# A nanobody against a Terrisporobacter DUF3783 protein

A tryptophan in a loop, flanked by helices and close to a short strand, marks the binding site on this DUF3783 domain-containing protein from Terrisporobacter sp. The structures and binding effects described here are computed, not measured, and may be mistaken.

Target sequence: MSFEKLNQSSISNINDRSCMIIVNFNKKECSMIKNIGRLVGIKDFIFVDSKSGKTIIKDILNDSISDDNEEVWTNKALIFNNITQLKINGFLDSLKKMKMARPLSAVVTDTTIDWTLNKLVYNLIQERQALKSGQTLNH

Starting nanobody: QVQLVESGGGLVQAGGSLRLSCAASGITISFFIMAWYRQDPGKQRALVARIELEDNTKYDDSVKGRFTISRDNAKNTVHLQMNSLKPEDTAVYYCNALRLEDYKKYWGQGTQVTVSS

The predicted pose of the binder on its target:
């Protein structure tokens, strides 16, 4: 049994937002994302790219986004905040049918809400690389 | 079926040391962010120490310099070396595993640490 829901008081006024943060998708892909979202009941999107990499997730969720990151990376990511697992699964299933490479994905938690976008994306890359290395070793 | 089993807790005098261990099965810990949390009676679990995929660590300010988190990927275990223990360190300590794309956390059942003055 988890006690994670008590951290919501530390993120009050900005953190019941049911939304997605959409990272490094182009304009046509963003239109697709909005359409898929409508089908599964997700209507609130925050579009960013690597220039927002120094902004912490909490501030992105509060629309306090800076463009001061010099580090350039092109990895695509979808970050879900306060979205049910059913809606997340429906979204990702719909995205898969559109033959796009599977983007990085995460949910906002008490662990990640205080991370910069750079740190979150970097950890997602490492997680995916570790899984590939483990799969290779399981021959 | 994921299991995290903590051991190494017990009673120790102030100023002493304990080494907590977390044995994992059902997951490979090298793919997870591993952490130790503590719970005081009637309170929420609070982060004590975290070790990330490339061994970057984070500590609660109250334990910096006294506690060290580490992992042994070959044995699939995570450790918390607890030095210079204080009565305030008394709590139940829980092992935790997080994979960012897994969308949930895994928890052990906890081990009691009691520091007498």
């Amino acid at each position: 049994m988890s006690f994670e829901k008590l951290n919501q008081s530390s993120i009050s006024n900005i953190n019941d937002r049911s939304c997605m943060i959409i990272v490094n998708f182009n304009k046509k892909e963003c239109s697709m994302i909005k359409n898929i979202g409508r089908l599964v009941g997700i209507k609130d999107f925050i579009f960013v790219d690597s220039k927002s990499g120094k902004t912490i997730i909490k501030d992105i969720l509060n629309d306090s986004i800076s463009d001061d990151n010099e580090e350039v990376w092109t990895n695509k990511a979808l970050i879900f905040n306060n979205i049910t697992q059913l809606k997340i699964n429906g979204f990702l299933d719909s995205l898969k049918k559109m033959k796009m490479a599977r983007p990085l994905s995460a949910v906002v938690t008490d662990t990640t809400i205080d991370w910069t976008l750079n740190k979150l994306v970097y950890n997602l890359i490492q997680e995916r690389q570790a899984l590939k290395s483990g799969q290779t070793l399981n021959h | 079926q994921v299991q995290l089993v903590e051991s190494g807790g017990g009673l120790v005098q102030a100023g002493g040391s304990l080494r907590l261990s977390c044995a994992a099965s059902g997951i490979t810990i090298s793919f997870f962010i591993m952490a130790w949390y503590r719970q005081d009676p009637g309170k929420q679990r609070a982060l004590v120490a975290r070790i990330e995929l490339e061994d970057n660590t984070k500590y609660d300010d109250s334990v910096k310099g006294r506690f060290t988190i580490s992992r042994d990927n070959a044995k699939n275990t995570v450790h918390l070396q607890m030095n210079s223990l204080k009565p305030e360190d008394t709590a139940v300590y829980y092992c935790n595993a997080l994979r960012l794309e897994d969308y949930k956390k895994y928890w052990g059942q906890g081990t009691q640490v009691t520091v007498s003055s």

Residues are numbered sequentially along each chain, not by an antibody scheme. Every swap is in the nanobody. Each variant is built on and compared with the template, the best design so far, which at first is the starting nanobody.

## Glu52 to Ser, Arg99 to Tyr, Glu101 to Tyr

What happens with serine in place of Glu52 in CDR2, and tyrosines in place of Arg99 and Glu101 in CDR3?

Result: Predicted binding is greatly reduced, and the variant cannot be placed reliably. In the template, Glu52 forms a salt bridge with target Lys119, Arg99 lies against target Glu127 and Leu131, and Glu101 pairs with target Arg102 and Arg128. All these charged side chains go at once, so blame cannot be assigned.

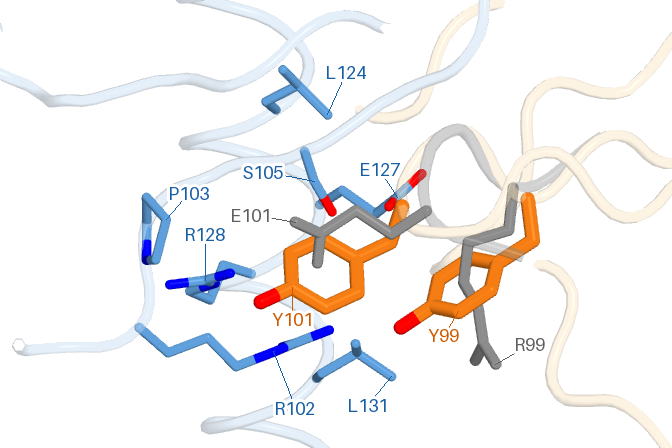
Tyr99 and Tyr101 laid onto the earlier pose near target Arg102, Glu127 and Arg128, with old side chains gray, new ones orange and target residues blue. Throughout, dashed lines are the polar contacts of just the one model drawn; only those that persist from model to model count as bonds in the text.

## Phe31 to Tyr

What does tyrosine in place of Phe31 do in CDR1?

Result: The swap is computed to be unfavorable, and the binding geometry becomes uncertain. Phe31 rests on target Ala130, a small nonpolar surface that may offer an added hydroxyl no partner.

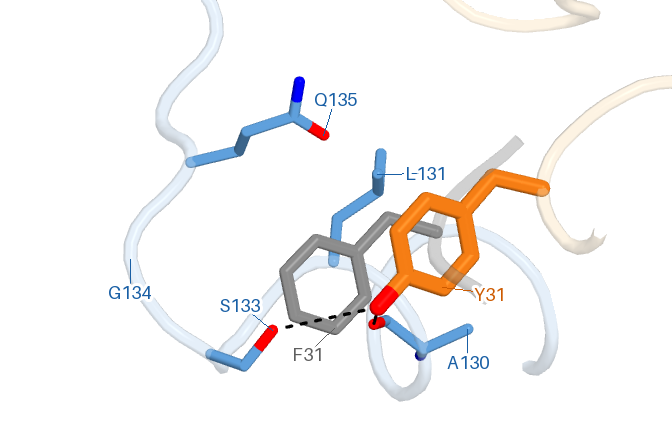
Tyrosine in place of Phe31, near target Ala130 and Leu131.

## Glu101 to Arg

How does the design fare with arginine in place of Glu101?

Result: This is a poorer predicted binder, with no dependable pose. Besides its salt bridges, Glu101 hydrogen-bonds to target Ser105. Arginine might suit the nearby target Glu127, but it would probably be repelled by target Arg102 and Arg128.

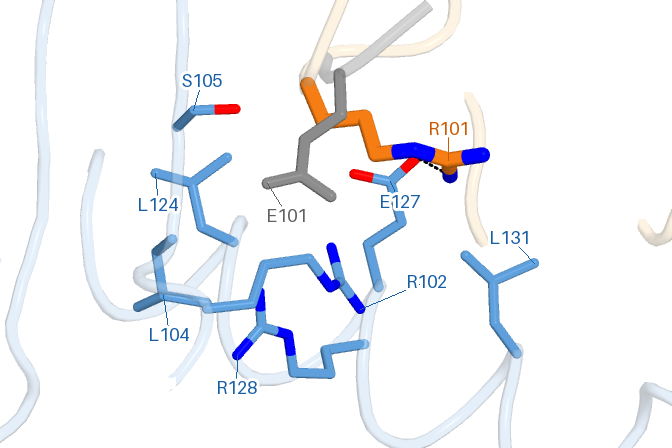
Arginine in place of Glu101, near target Arg102, Glu127 and Arg128.

## Glu52 to Pro

What follows from proline in place of Glu52?

Result: Predicted binding is sharply reduced, and no trustworthy arrangement emerges. Proline cannot keep the salt bridge to target Lys119, and its rigid ring may also distort CDR2.

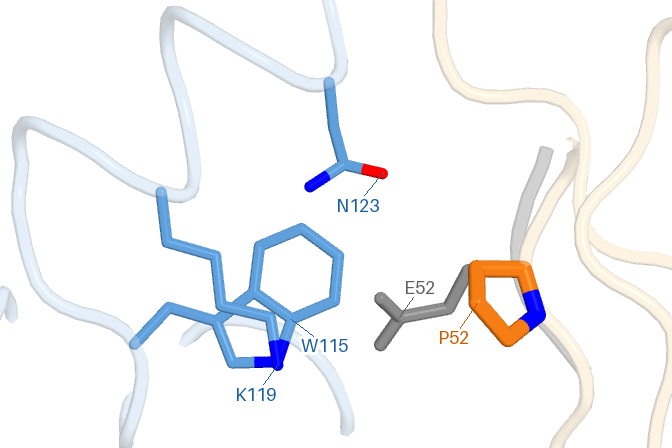
Pro52 laid onto the earlier pose, near target Trp115 and Lys119.

## Leu100 to Arg, Glu101 to Trp, Tyr103 to Asn

How does CDR3 respond to arginine in place of Leu100, tryptophan in place of Glu101 and asparagine in place of Tyr103?

Result: The variant is a much poorer predicted binder, and its placement is unresolved. Leu100 normally nestles against target Trp115, Asn123 and Leu124, a largely nonpolar spot where a charge would plausibly be costly. The salt bridges of Glu101 and the ring of Tyr103 are also removed, so the cause remains open.

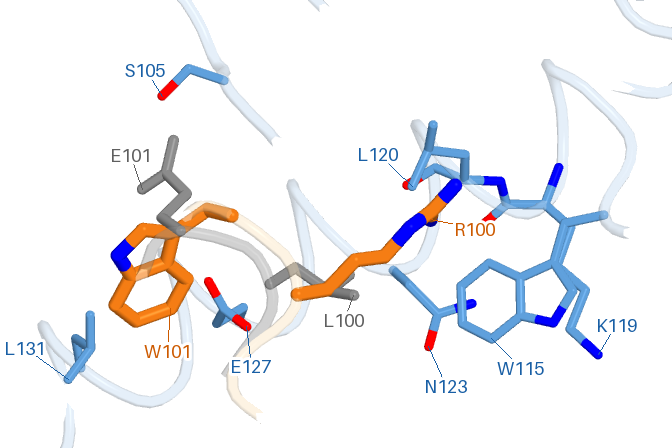
Arg100 and Trp101 laid onto the earlier pose, near target Trp115, Asn123 and Glu127.

## Tyr103 to Gly

What is the effect of glycine in place of Tyr103?

Result: Predicted binding is greatly improved, and this variant becomes the template. Tyr103 lies against target Gln85, Ile88, Ala106 and Val107, whereas glycine only grazes Val107 and Thr109. The nanobody shifts, giving up contacts from its Gln44 to target Leu6 and its Arg99 to target Glu127. Its Leu100, however, gains a backbone-to-backbone hydrogen bond with Val107 in the target's strand. The ring may have been holding CDR3 away from that strand.

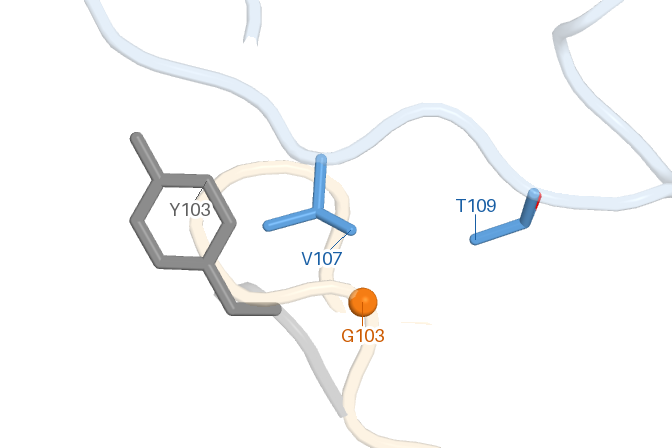
Glycine in place of Tyr103 beside target Val107 and Thr109, with the old binder laid onto the new pose.

## Glu101 to Ser

With Gly103 present, what does serine in place of Glu101 do?

Result: It is computed to be unfavorable. Serine keeps the backbone hydrogen bond to target Glu127 and replaces a like-charge encounter with another hydrogen bond to it. But the links to target Arg102, Arg128 and Ser105 disappear, and as the pose shifts, nanobody Leu100 leaves target Leu124. In this template the losses seem to outweigh the gains.

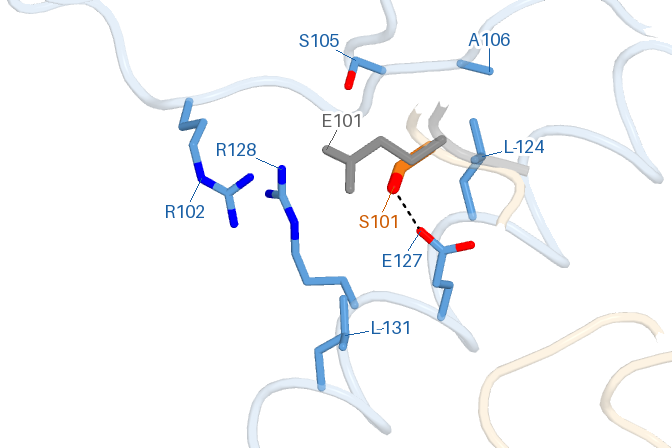
Serine in place of Glu101, near target Arg102, Ser105 and Glu127.

## Leu53 to His

What comes of histidine in place of Leu53 in CDR2?

Result: The variant is a better predicted binder and takes over as the template. Leucine leans on target Tyr122 and Gln126. Histidine sits along Asn123, Gln126 and Glu127, hydrogen-bonding to Glu127 and, through its backbone, to Asn123. A polar ring likely suits this polar stretch of helix. The accompanying shift also brings nanobody Phe31 against target Leu131.

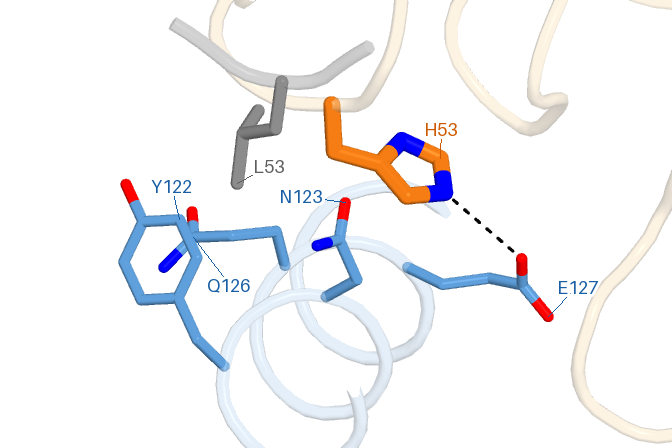
Histidine in place of Leu53, near target Asn123, Gln126 and Glu127.

## Glu52 to Lys

What happens with lysine in place of Glu52?

Result: Predicted binding is heavily reduced, leaving the pose in doubt. Glu52 now touches target Trp115 as well as pairing with Lys119. Reversing its charge probably turns that attraction into repulsion.

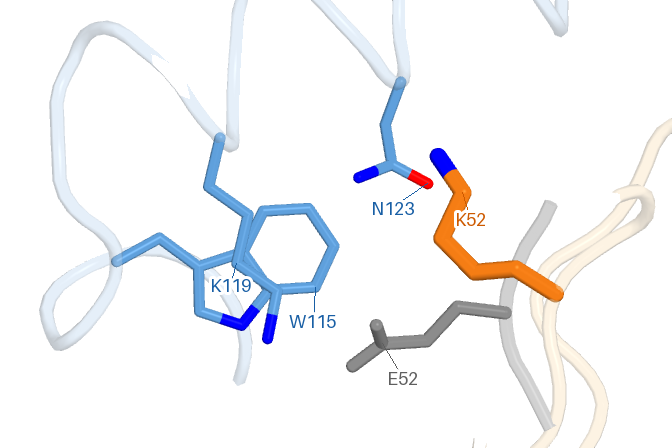
Lys52 laid onto the earlier pose, near target Trp115 and Lys119.

## Glu101 to Ile, Gly103 to Asn, Lys105 to Val

How does the design fare with isoleucine in place of Glu101, asparagine in place of Gly103 and valine in place of Lys105?

Result: The combination is computed to be strongly unfavorable. The nanobody binds in a different pose, with Ile101 against target Trp115, Asn123 and Leu124, the spot Leu100 holds in the template. Asn103 finds no lasting partner, and Val105 merely brushes target His139. Salt bridges to target Arg102 and Asp110 are lost, but no single swap can be held responsible.

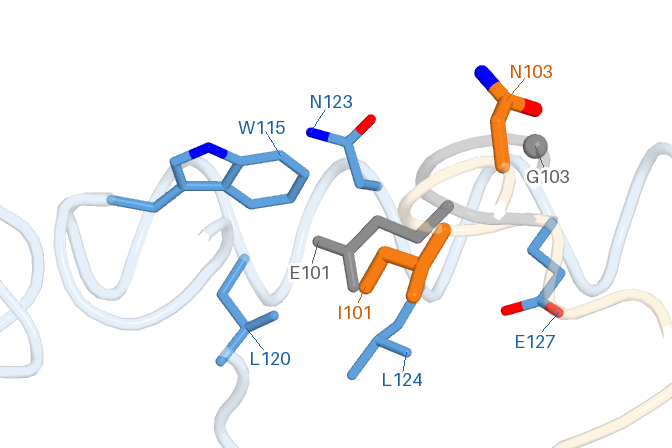
Ile101 and Asn103 with target Trp115, Asn123 and Leu124, the old binder laid onto the new pose.

## Phe31 to Leu, Arg50 to Lys, Gly103 to Arg

What follows from leucine in place of Phe31, lysine in place of Arg50 and arginine in place of Gly103?

Result: This is a far poorer predicted binder, without a credible pose. Leucine may cover target Ala130 and Leu131 less well than the ring does. Position 50, which touches target Thr111 in the template, stays positive near target Lys119, and Arg103 restores bulk beside the strand. Any of these could contribute.

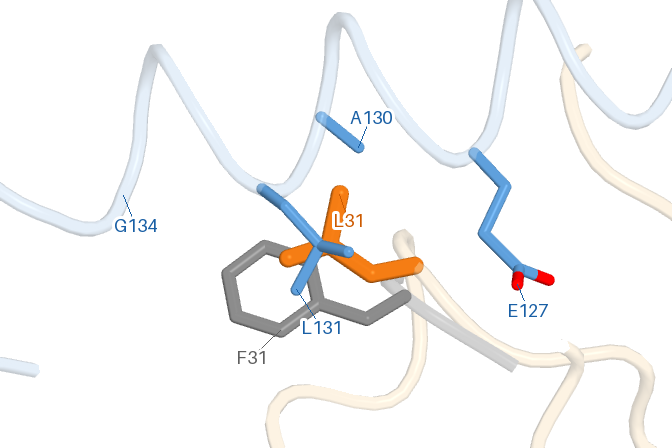
Leu31 laid onto the earlier pose, near target Ala130 and Leu131.

## Leu98 to Ile

What does isoleucine in place of Leu98 do in CDR3?

Result: Predicted binding is reduced. Both side chains rest on target Thr111, so the contacts do not explain the difference. Branching nearer the backbone may fit less comfortably.

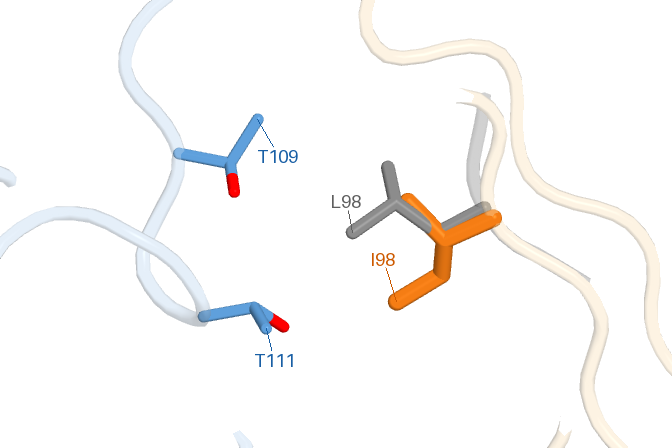
Isoleucine in place of Leu98, near target Thr109 and Thr111.

## Phe31 to Tyr, Ile33 to Leu, Leu100 to His

What is the effect of tyrosine in place of Phe31, leucine in place of Ile33 and histidine in place of Leu100?

Result: The set is computed to be very unfavorable, and no pose can be trusted. Ile33 has only glancing contact with target Trp115 and Asn123, while Leu100 is lodged against these and Leu124, where a polar ring may fit badly. Tyr31 also lowers predicted binding alone in the starting design, so histidine need not be the only problem.

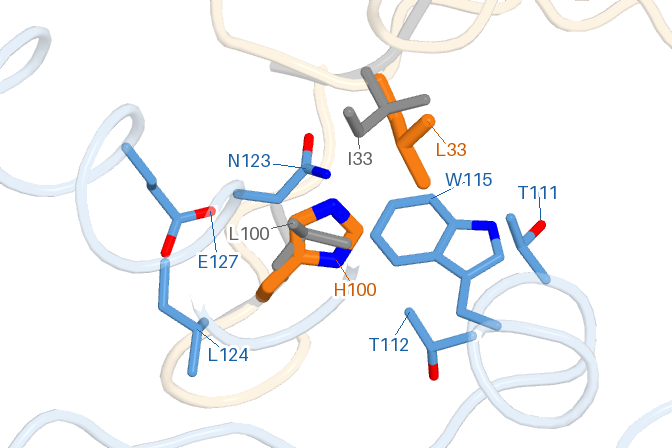
His100 and Leu33, near target Trp115, Asn123 and Leu124.

## Glu52 to Tyr, Glu101 to Ser, Lys105 to Thr

What comes of tyrosine in place of Glu52, serine in place of Glu101 and threonine in place of Lys105?

Result: Predicted binding is improved, making this the template. Tyr52 lies against target Trp115 and Lys119 and hydrogen-bonds to the lysine, replacing the salt bridge. Ser101 hydrogen-bonds to target Glu127 but gives up Arg102 and Ser105, and Thr105 loses the pairing with target Asp110. As the pose shifts, nanobody Glu54 gains a hydrogen bond to target Tyr122, while His53 leaves target Asn123. Since Ser101 alone is unfavorable in an earlier template, Tyr52 is a plausible source of the gain, but it is never tested by itself.

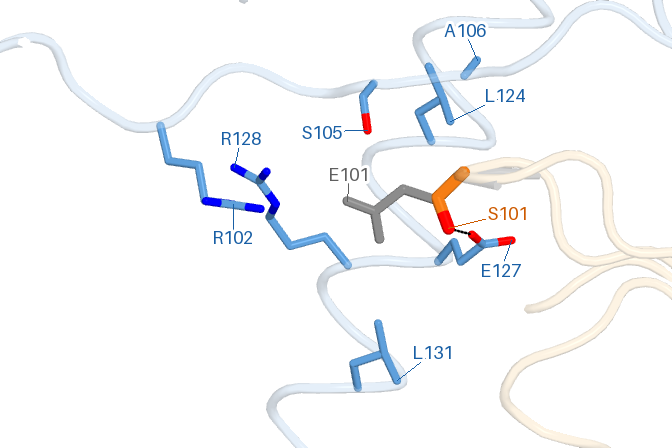
Serine in place of Glu101, near target Arg102, Ser105 and Glu127.

## Tyr52 to Glu, His53 to Leu, Thr57 to Ile

How does CDR2 respond to glutamate in place of Tyr52, leucine in place of His53 and isoleucine in place of Thr57?

Result: The variant is a much poorer predicted binder. Glu52 touches target Trp115 and restores the salt bridge to Lys119, Leu53 meets target Gln126 and Glu127 as histidine does, and position 57 has no stable contact either way. These similar contacts do not account for so large a drop, although it fits a preference for rings at 52 and 53.

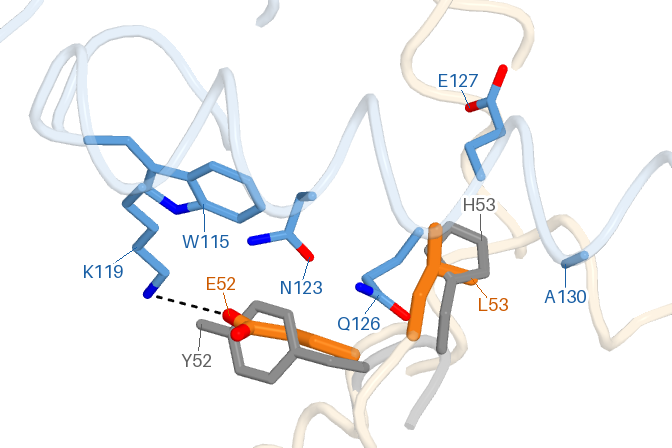
Glu52 and Leu53, near target Trp115, Lys119, Gln126 and Glu127.

## What the target wants

The best design carries Tyr52, His53, Ser101, Gly103 and Thr105. It is a far better predicted binder than the starting nanobody, and its interface is modelled with confidence.

Final nanobody: QVQLVESGGGLVQAGGSLRLSCAASGITISFFIMAWYRQDPGKQRALVARIYHEDNTKYDDSVKGRFTISRDNAKNTVHLQMNSLKPEDTAVYYCNALRLSDGKTYWGQGTQVTVSS

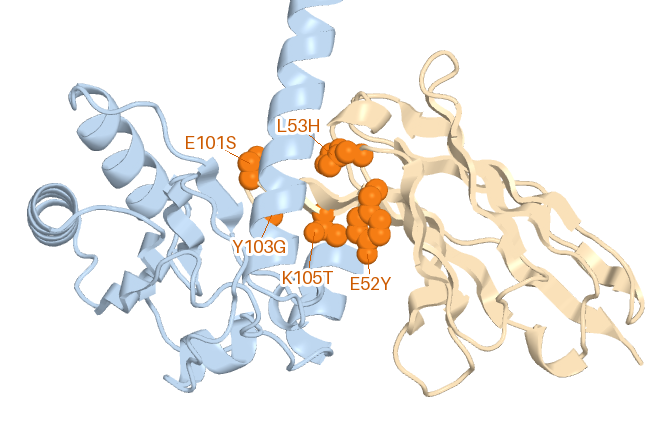
The whole final complex, with the target pale blue, the binder pale orange and side chains that differ from the start as orange spheres.

In CDR3, the predictions favor leucine at 100, with its side chain against target Trp115 and Leu124 and its backbone bonded to Val107 and Glu127. Glycine at 103 appears to allow that approach to the strand, and leucine is preferred to isoleucine at 98, over target Thr111. At 101, glutamate beats serine in the direct comparison, though serine is accepted alongside Tyr52 and Thr105.

In CDR2, they favor a partner for target Lys119 at 52, either glutamate or, in the best design, tyrosine. Histidine at 53 and glutamate at 54 suit the polar helix face formed by target Tyr122, Gln126 and Glu127. In CDR1, phenylalanine at 31 covers target Ala130 and Leu131.

The predictions argue against positive charge at 52 or 101, proline at 52, a hydroxyl on the ring at 31 and tyrosine at 103. Polar or charged side chains at 100 also look risky, though they appear only in combination with other swaps.